Designing a minibinder against a BrnT family toxin

An arginine on one strand of the target, a bacterial BrnT family toxin, meets the starting binder in two ways: it lies against a phenylalanine ring and pairs its charge with a glutamate. More arginines and lysines surround it, and the 90-residue minibinder faces them with a sheet of strands.

Target sequence: MWDWDEPKRQATLLLRGLDFAMVERLDLDLAEVSLDDRKDYGEVRLQARGLIDGRLYVIAFTQRGENLRLISLRKANKREQVLWENR

Starting binder: MLYEELKEAFEAKKGSIFFPMTRKDGSTLNIEIDVEVVGDKVNVQFFAYEPGANFPMAEGIFSGNLKEASQEDLVKEAFESANAFMESLQ

All structures and effects here are computed by modelling and comparing interfaces, and none is measured. Each trial makes one or more replacements in the best binder so far, called the reference.

1. Binder Phe47, on strand 3, rests against target Arg74 and Asn77, while binder Glu59, on strand 4, forms a salt bridge with that arginine. What do Phe47Leu and Glu59Asp do together? The pair is computed to be about neutral, so the starting design remains the reference. Leu47 keeps the same partners, Asp59 pairs with target Arg16 instead, and binder Ser16 and Phe18 lose touch with target Lys78. Exchanging one salt bridge for another may roughly balance out.

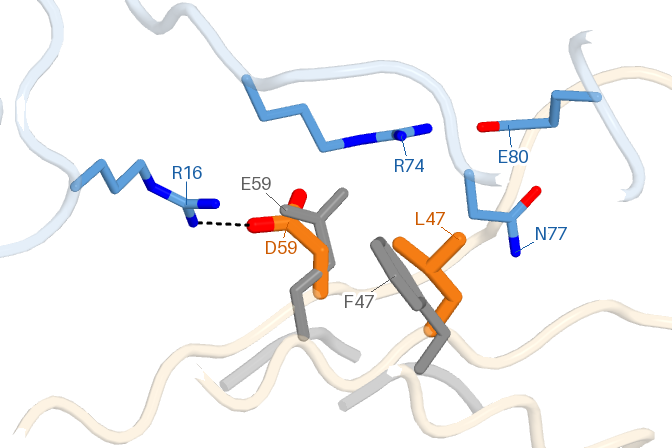
Phe47Leu and Glu59Asp near target Arg16, Arg74 and Asn77, with old side chains in gray, new ones in orange and target residues in blue. Throughout, dashed lines are the polar contacts of just the one model drawn; some don't hold up in repeat predictions, and the text doesn't count them.

2. Binder Val38, on strand 2, has no lasting contact with the target. What follows from Val38Glu? This replacement is predicted to strengthen binding greatly and enters the reference. Glu38 forms salt bridges with target Arg55 and Lys75, which binder Glu36 already engages. The longer, negatively charged side chain probably reaches a positive patch that valine cannot use.

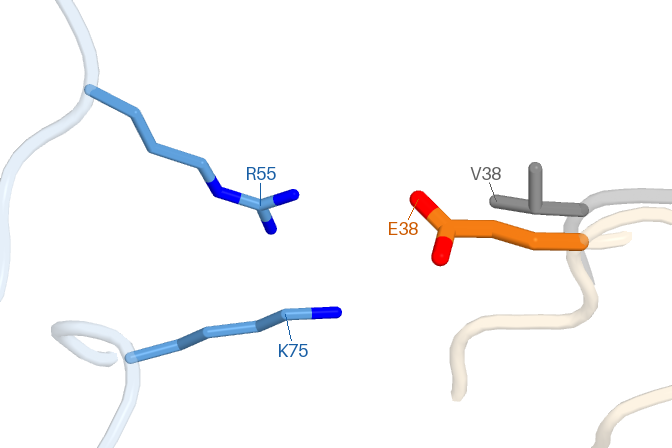
Val38Glu beside target Arg55 and Lys75.

3. In a binder loop, Phe55 lies against target Gln47 and Arg49. How does Phe55Met compare? It is computed to be favorable and is carried forward. Met55 keeps the contact with target Gln47, leaves Arg49, and reaches the target's loop residues Asp36 and Arg38. A flexible, unbranched side chain may follow this surface more closely than a rigid ring does.

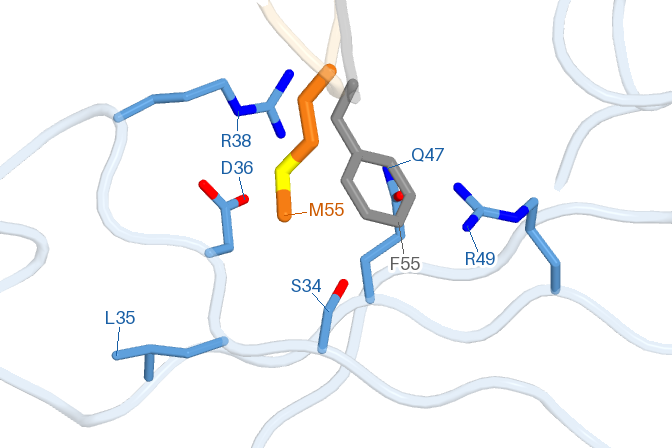
Phe55Met among target Asp36, Arg38, Gln47 and Arg49.

4. Binder Ser16, on strand 1, touches target Lys78, and binder Met55 sits against target Asp36, Arg38 and Gln47. What is the effect of Ser16Asn with Met55Val? Together they are predicted to diminish binding sharply, and neither is kept. The variant cannot be placed reliably on the target, so its contacts are unknown. Short, branched valine may lack methionine's reach, but the asparagine could also be responsible.

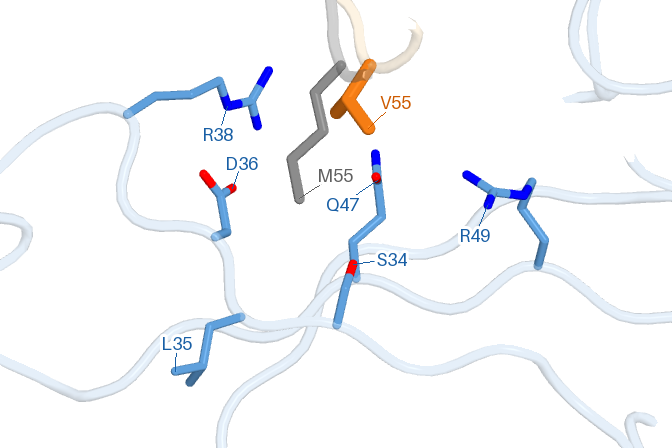
Met55Val with target Asp36, Arg38, Gln47 and Arg49.

5. Ala53, in a binder loop, makes a hydrogen bond through its backbone to target Arg79. Does Ala53Arg change anything? Predicted binding stays about the same, and the reference keeps alanine. Arg53 preserves the backbone bond and adds a salt bridge to target Asp37. The new pairing may only just repay the cost of restraining a long side chain and drawing its charge out of water.

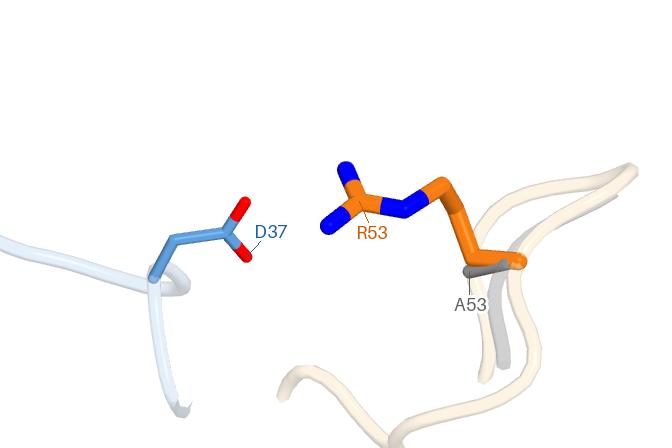
Ala53Arg beside target Asp37.

6. Binder Glu38 pairs with target Arg55 and Lys75. What happens with Glu38Trp? The replacement is computed to be highly unfavorable, so glutamate stays. Trp38 loses the salt bridges and finds no stable contact in their place. Since neither valine nor tryptophan engages this patch, negative charge seems to matter here far more than hydrophobic bulk.

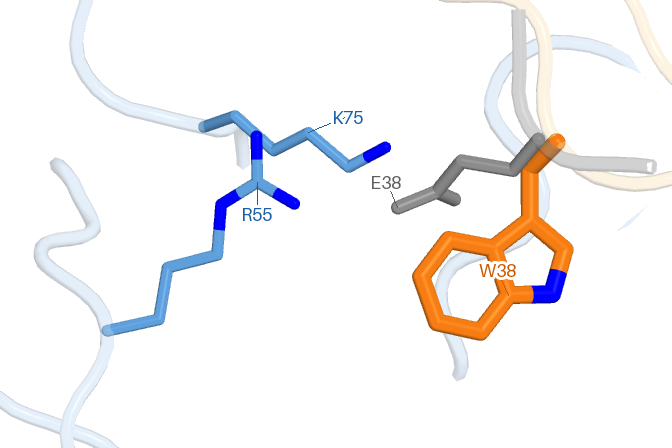
Glu38Trp near target Arg55 and Lys75.

7. Binder Phe18, on strand 1, leans on target Lys78, and binder Gln45, on strand 3, hydrogen-bonds to target Arg16 and the backbone of target Lys75. How do Phe18Glu and Gln45Asp fare? They are predicted to weaken binding and are dropped. Glu18 only grazes target Arg79, while Asp45 forms a salt bridge with target Arg16 but loses the backbone bond. Added negative charge apparently fails to make up for the lost packing and hydrogen bonding, though the share of each replacement is unknown.

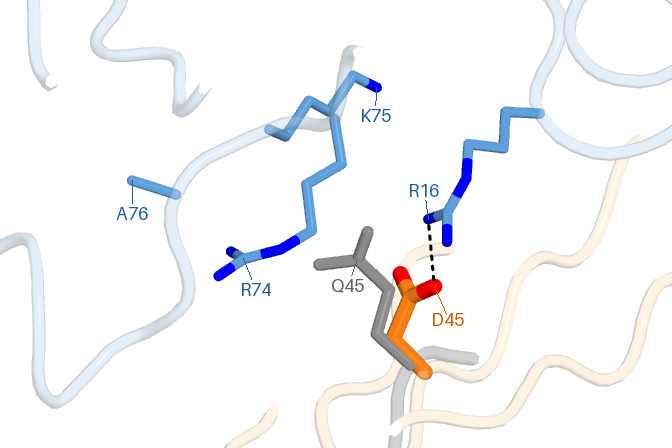
Gln45Asp among target Arg16, Arg74 and Lys75.

8. Binder Ala53 still contacts target Arg79 through a backbone hydrogen bond. What does Ala53Glu do? It is computed to be unfavorable, leaving the reference as it is. The bond persists, and binder Asp34 even gains one to the backbone of target Lys78, so the contacts do not explain the result. One possibility is repulsion from target Asp37, which arginine reaches from this position in trial 5.

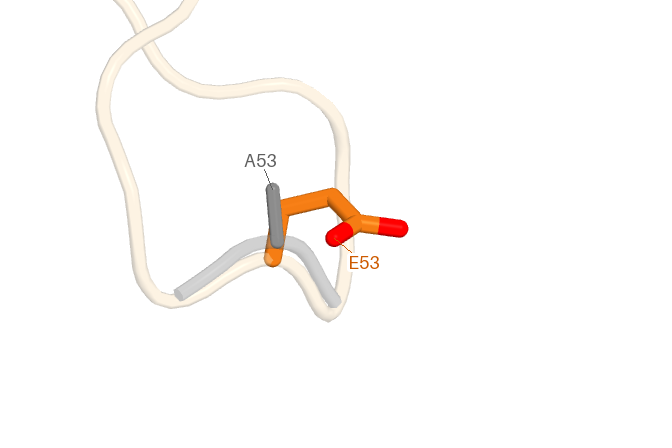
Ala53Glu, with no target residue near enough to be drawn.

9. Binder Phe18 lies against target Lys78, and binder Phe47 against target Arg74 and Asn77. What comes of combining Phe18Asn and Phe47Leu? The combination is predicted to weaken binding severely and is set aside. The model finds no dependable arrangement of the complex. Leu47 is tolerated alongside a different replacement in trial 1, which casts suspicion on the loss of the Phe18 ring, but neither replacement is tested alone.

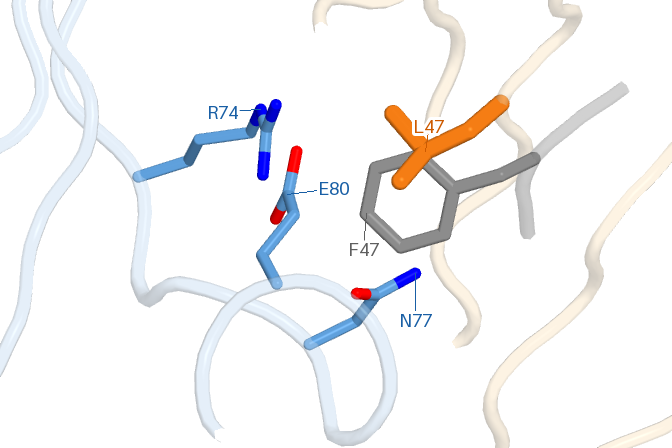
Phe47Leu near target Arg74, Asn77 and Glu80.

10. Binder Ser16 touches target Lys78, while binder Tyr49, on strand 3, hydrogen-bonds to target Asn77 and rests on target Arg79. How does the design respond to Ser16Phe and Tyr49Trp? This pair is predicted to diminish binding and is not retained. Phe16 contacts target Lys78, but binder Phe18 no longer does, and binder Glu32 loses its bond to that lysine's backbone. Trp49 lies against target Arg79 and Glu80 without the bond to Asn77. The larger side chains may be displacing useful contacts around them.

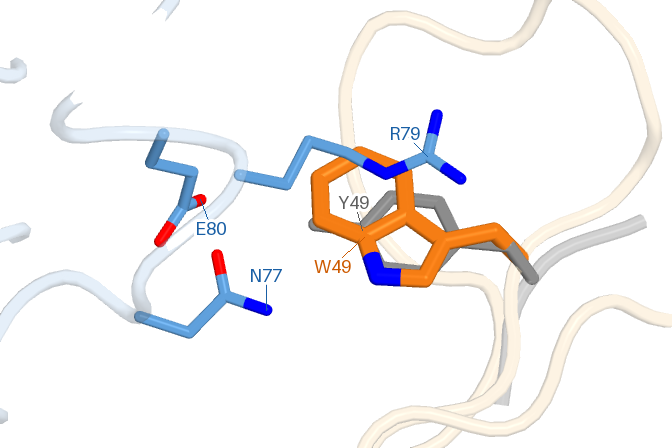
Tyr49Trp beside target Asn77, Arg79 and Glu80.

11. Binder Tyr49 engages target Asn77 and Arg79, and binder Glu59 pairs with target Arg74. What is the result of Tyr49Lys with Glu59Tyr? The variant is computed to be strongly unfavorable, and the reference stands. Its position on the target is too uncertain for contacts to be read. Adding a positive charge and removing a negative one, both next to target arginines, plausibly spoils the electrostatic match.

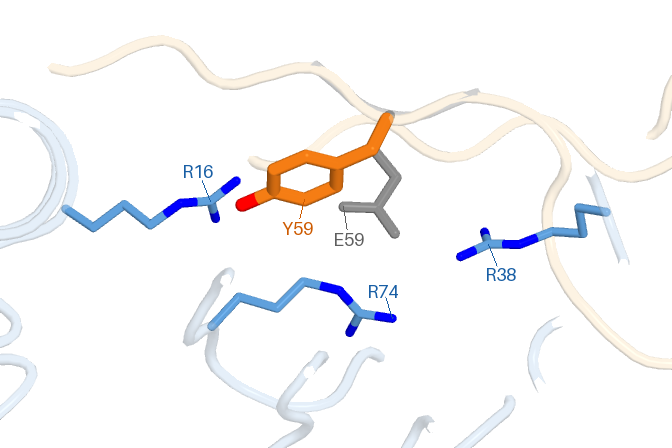
Glu59Tyr near target Arg16, Arg38 and Arg74, with the variant superimposed on the earlier design's pose.

12. The backbone of binder Ala53 bonds to target Arg79, and binder Met55 touches target Asp36, Arg38 and Gln47. Where do Ala53Ser and Met55Phe lead? They are predicted to diminish binding by a wide margin, and both are discarded. Ser53 keeps the backbone bond, while Phe55 lies against target Ser34, Gln47 and Arg49, giving up the target loop. Trial 3 suggests that restoring phenylalanine accounts for some of the loss, and serine may add to it.

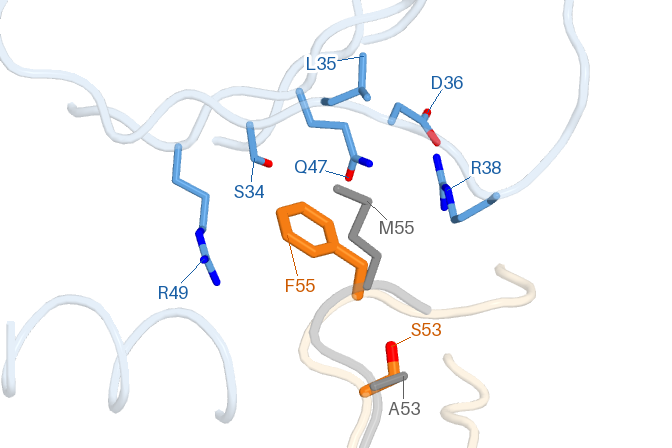
Met55Phe and Ala53Ser, with target Ser34, Asp36, Arg38, Gln47 and Arg49.

13. Binder Glu36, on strand 2, forms salt bridges with target Arg55 and Lys75, and the backbone of binder Pro56, in a loop, bonds to target Arg38. What do Glu36Lys and Pro56Asp bring? They are computed to be very unfavorable and go no further. No trustworthy model of the complex emerges. Lysine would probably be repelled by the positive patch, and removing proline may loosen the loop, but the effects cannot be separated.

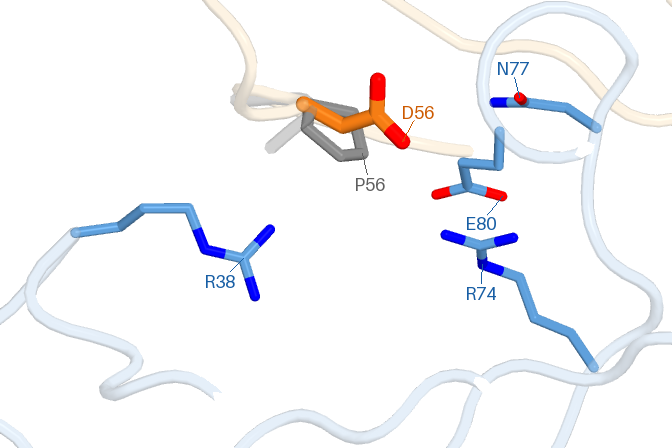
Pro56Asp near target Arg38, Arg74, Asn77 and Glu80, with the variant overlaid on the earlier design's pose.

14. Binder Tyr49 offers a hydrogen bond to target Asn77 and a packing surface to target Arg79. What about Tyr49Glu alone? Binding is predicted to be essentially unchanged, and tyrosine remains in the reference. Glu49 loses the bond to Asn77 but still lies against Arg79 and now forms a salt bridge with it. That pairing probably compensates, so an aromatic ring does not appear essential here.

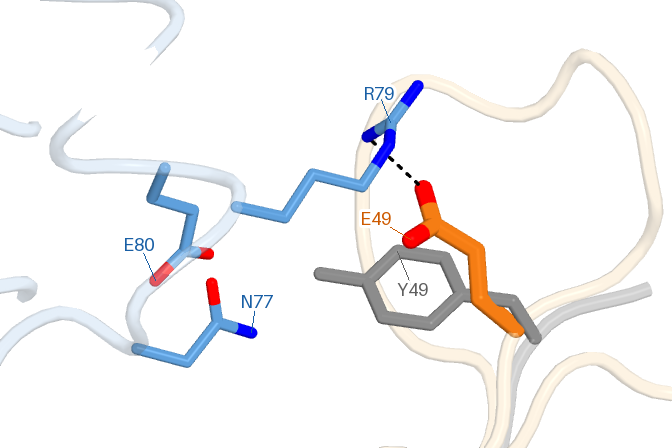
Tyr49Glu with target Asn77, Arg79 and Glu80.

15. On binder strand 3, Lys41 has no persistent target contact, and Asn43 only brushes target Leu15, Arg16 and Lys75. How do Lys41Arg and Asn43Val turn out? They are predicted to boost binding, and both join the reference. Arg41 hydrogen-bonds to the backbone of target Leu14 and touches target Gly17, while Val43 rests on target Arg16. Elsewhere, binder Glu59 gains a salt bridge with target Arg38 and binder Asp34 a bond to the backbone of target Lys78, although binder Lys14 comes near the like charge of target Arg55. A closer fit at the end of the target helix is a likely reason, with neither replacement singled out.

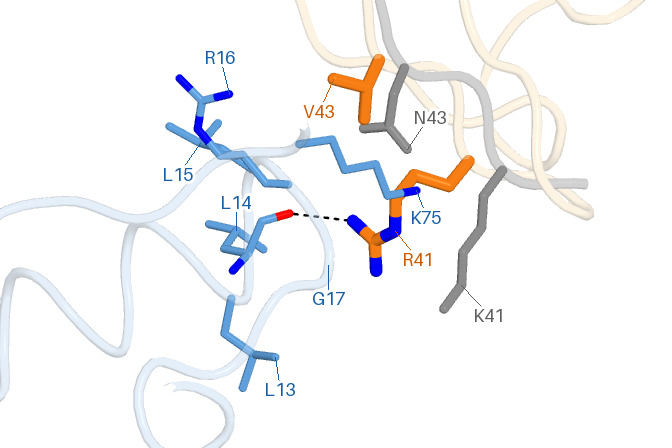
Lys41Arg and Asn43Val near target Leu14, Leu15, Arg16, Gly17 and Lys75.

16. Binder Glu32, on strand 2, touches target Asn77 and Lys78 and bonds to the latter's backbone, while binder Arg41 meets target Leu14 and Gly17. What follows from Glu32Trp with Arg41Asn? The replacements are predicted to weaken binding and are not adopted. Trp32 lies against target Lys78 and Arg79 without the backbone bond, and Asn41 makes no lasting contact. Binder Phe18 also parts from target Lys78, and binder Glu59 from target Arg38. New contacts elsewhere, including a hydrogen bond from binder Tyr49 to target Glu80, seem insufficient to offset these losses.

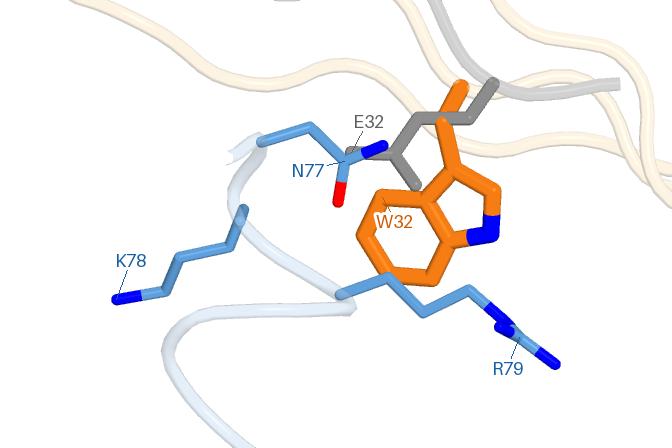
Glu32Trp beside target Asn77, Lys78 and Arg79.

17. Binder Ser63, on strand 4, touches target Leu15 and hydrogen-bonds to its backbone. What does Ser63Thr do? It is computed to be unfavorable, so serine stays. Thr63 still touches Leu15 but loses the hydrogen bond, and binder Gln45 loses its bond to target Arg16. The added methyl group may turn the hydroxyl away from the target backbone.

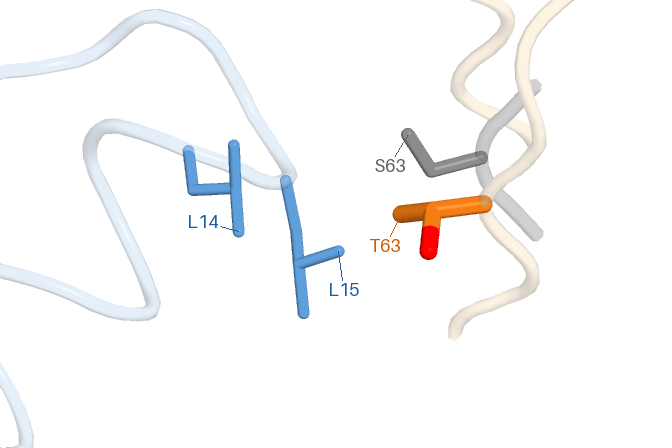
Ser63Thr next to target Leu14 and Leu15.

The best design overall is the one from trial 15. It carries Val38Glu, Lys41Arg, Asn43Val and Phe55Met, has a confidently modelled interface, and is predicted to bind much more strongly than the starting binder.

Final binder: MLYEELKEAFEAKKGSIFFPMTRKDGSTLNIEIDVEVEGDRVVVQFFAYEPGANMPMAEGIFSGNLKEASQEDLVKEAFESANAFMESLQ

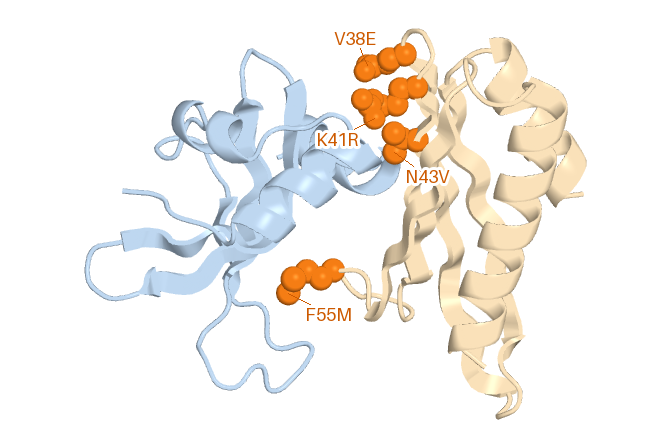
The whole final complex, with the target in pale blue, the binder in pale orange and the side chains that differ from the start as orange spheres.

Against this target, the predictions favor acidic side chains placed where they reach specific positive residues. Binder Glu36 and Glu38 face target Arg55 and Lys75, with the clearest evidence for Glu38, and binder Glu59 pairs with target Arg38 and Arg74. Negative charge is not rewarded everywhere: glutamate is computed to be neutral at binder position 49 and unfavorable at position 53, where alanine suffices.

Around these charges, the predictions favor flexible methionine at binder position 55, a small hydrogen-bonding serine at 63, and arginine at 41 together with valine at 43 against the end of the target helix. The favored binder also keeps Phe18 and Phe47 for packing and Glu32, Asp34 and Gln45 for hydrogen bonds to the target backbone, although none of these is tested alone. The predictions argue against hydrophobic residues at binder position 38, phenylalanine at 55 and threonine at 63. With less certainty, because the evidence comes from paired replacements, they also discourage lysine at binder positions 36 and 49, polar residues at 18, and bulkier rings at 16, 32 and 49.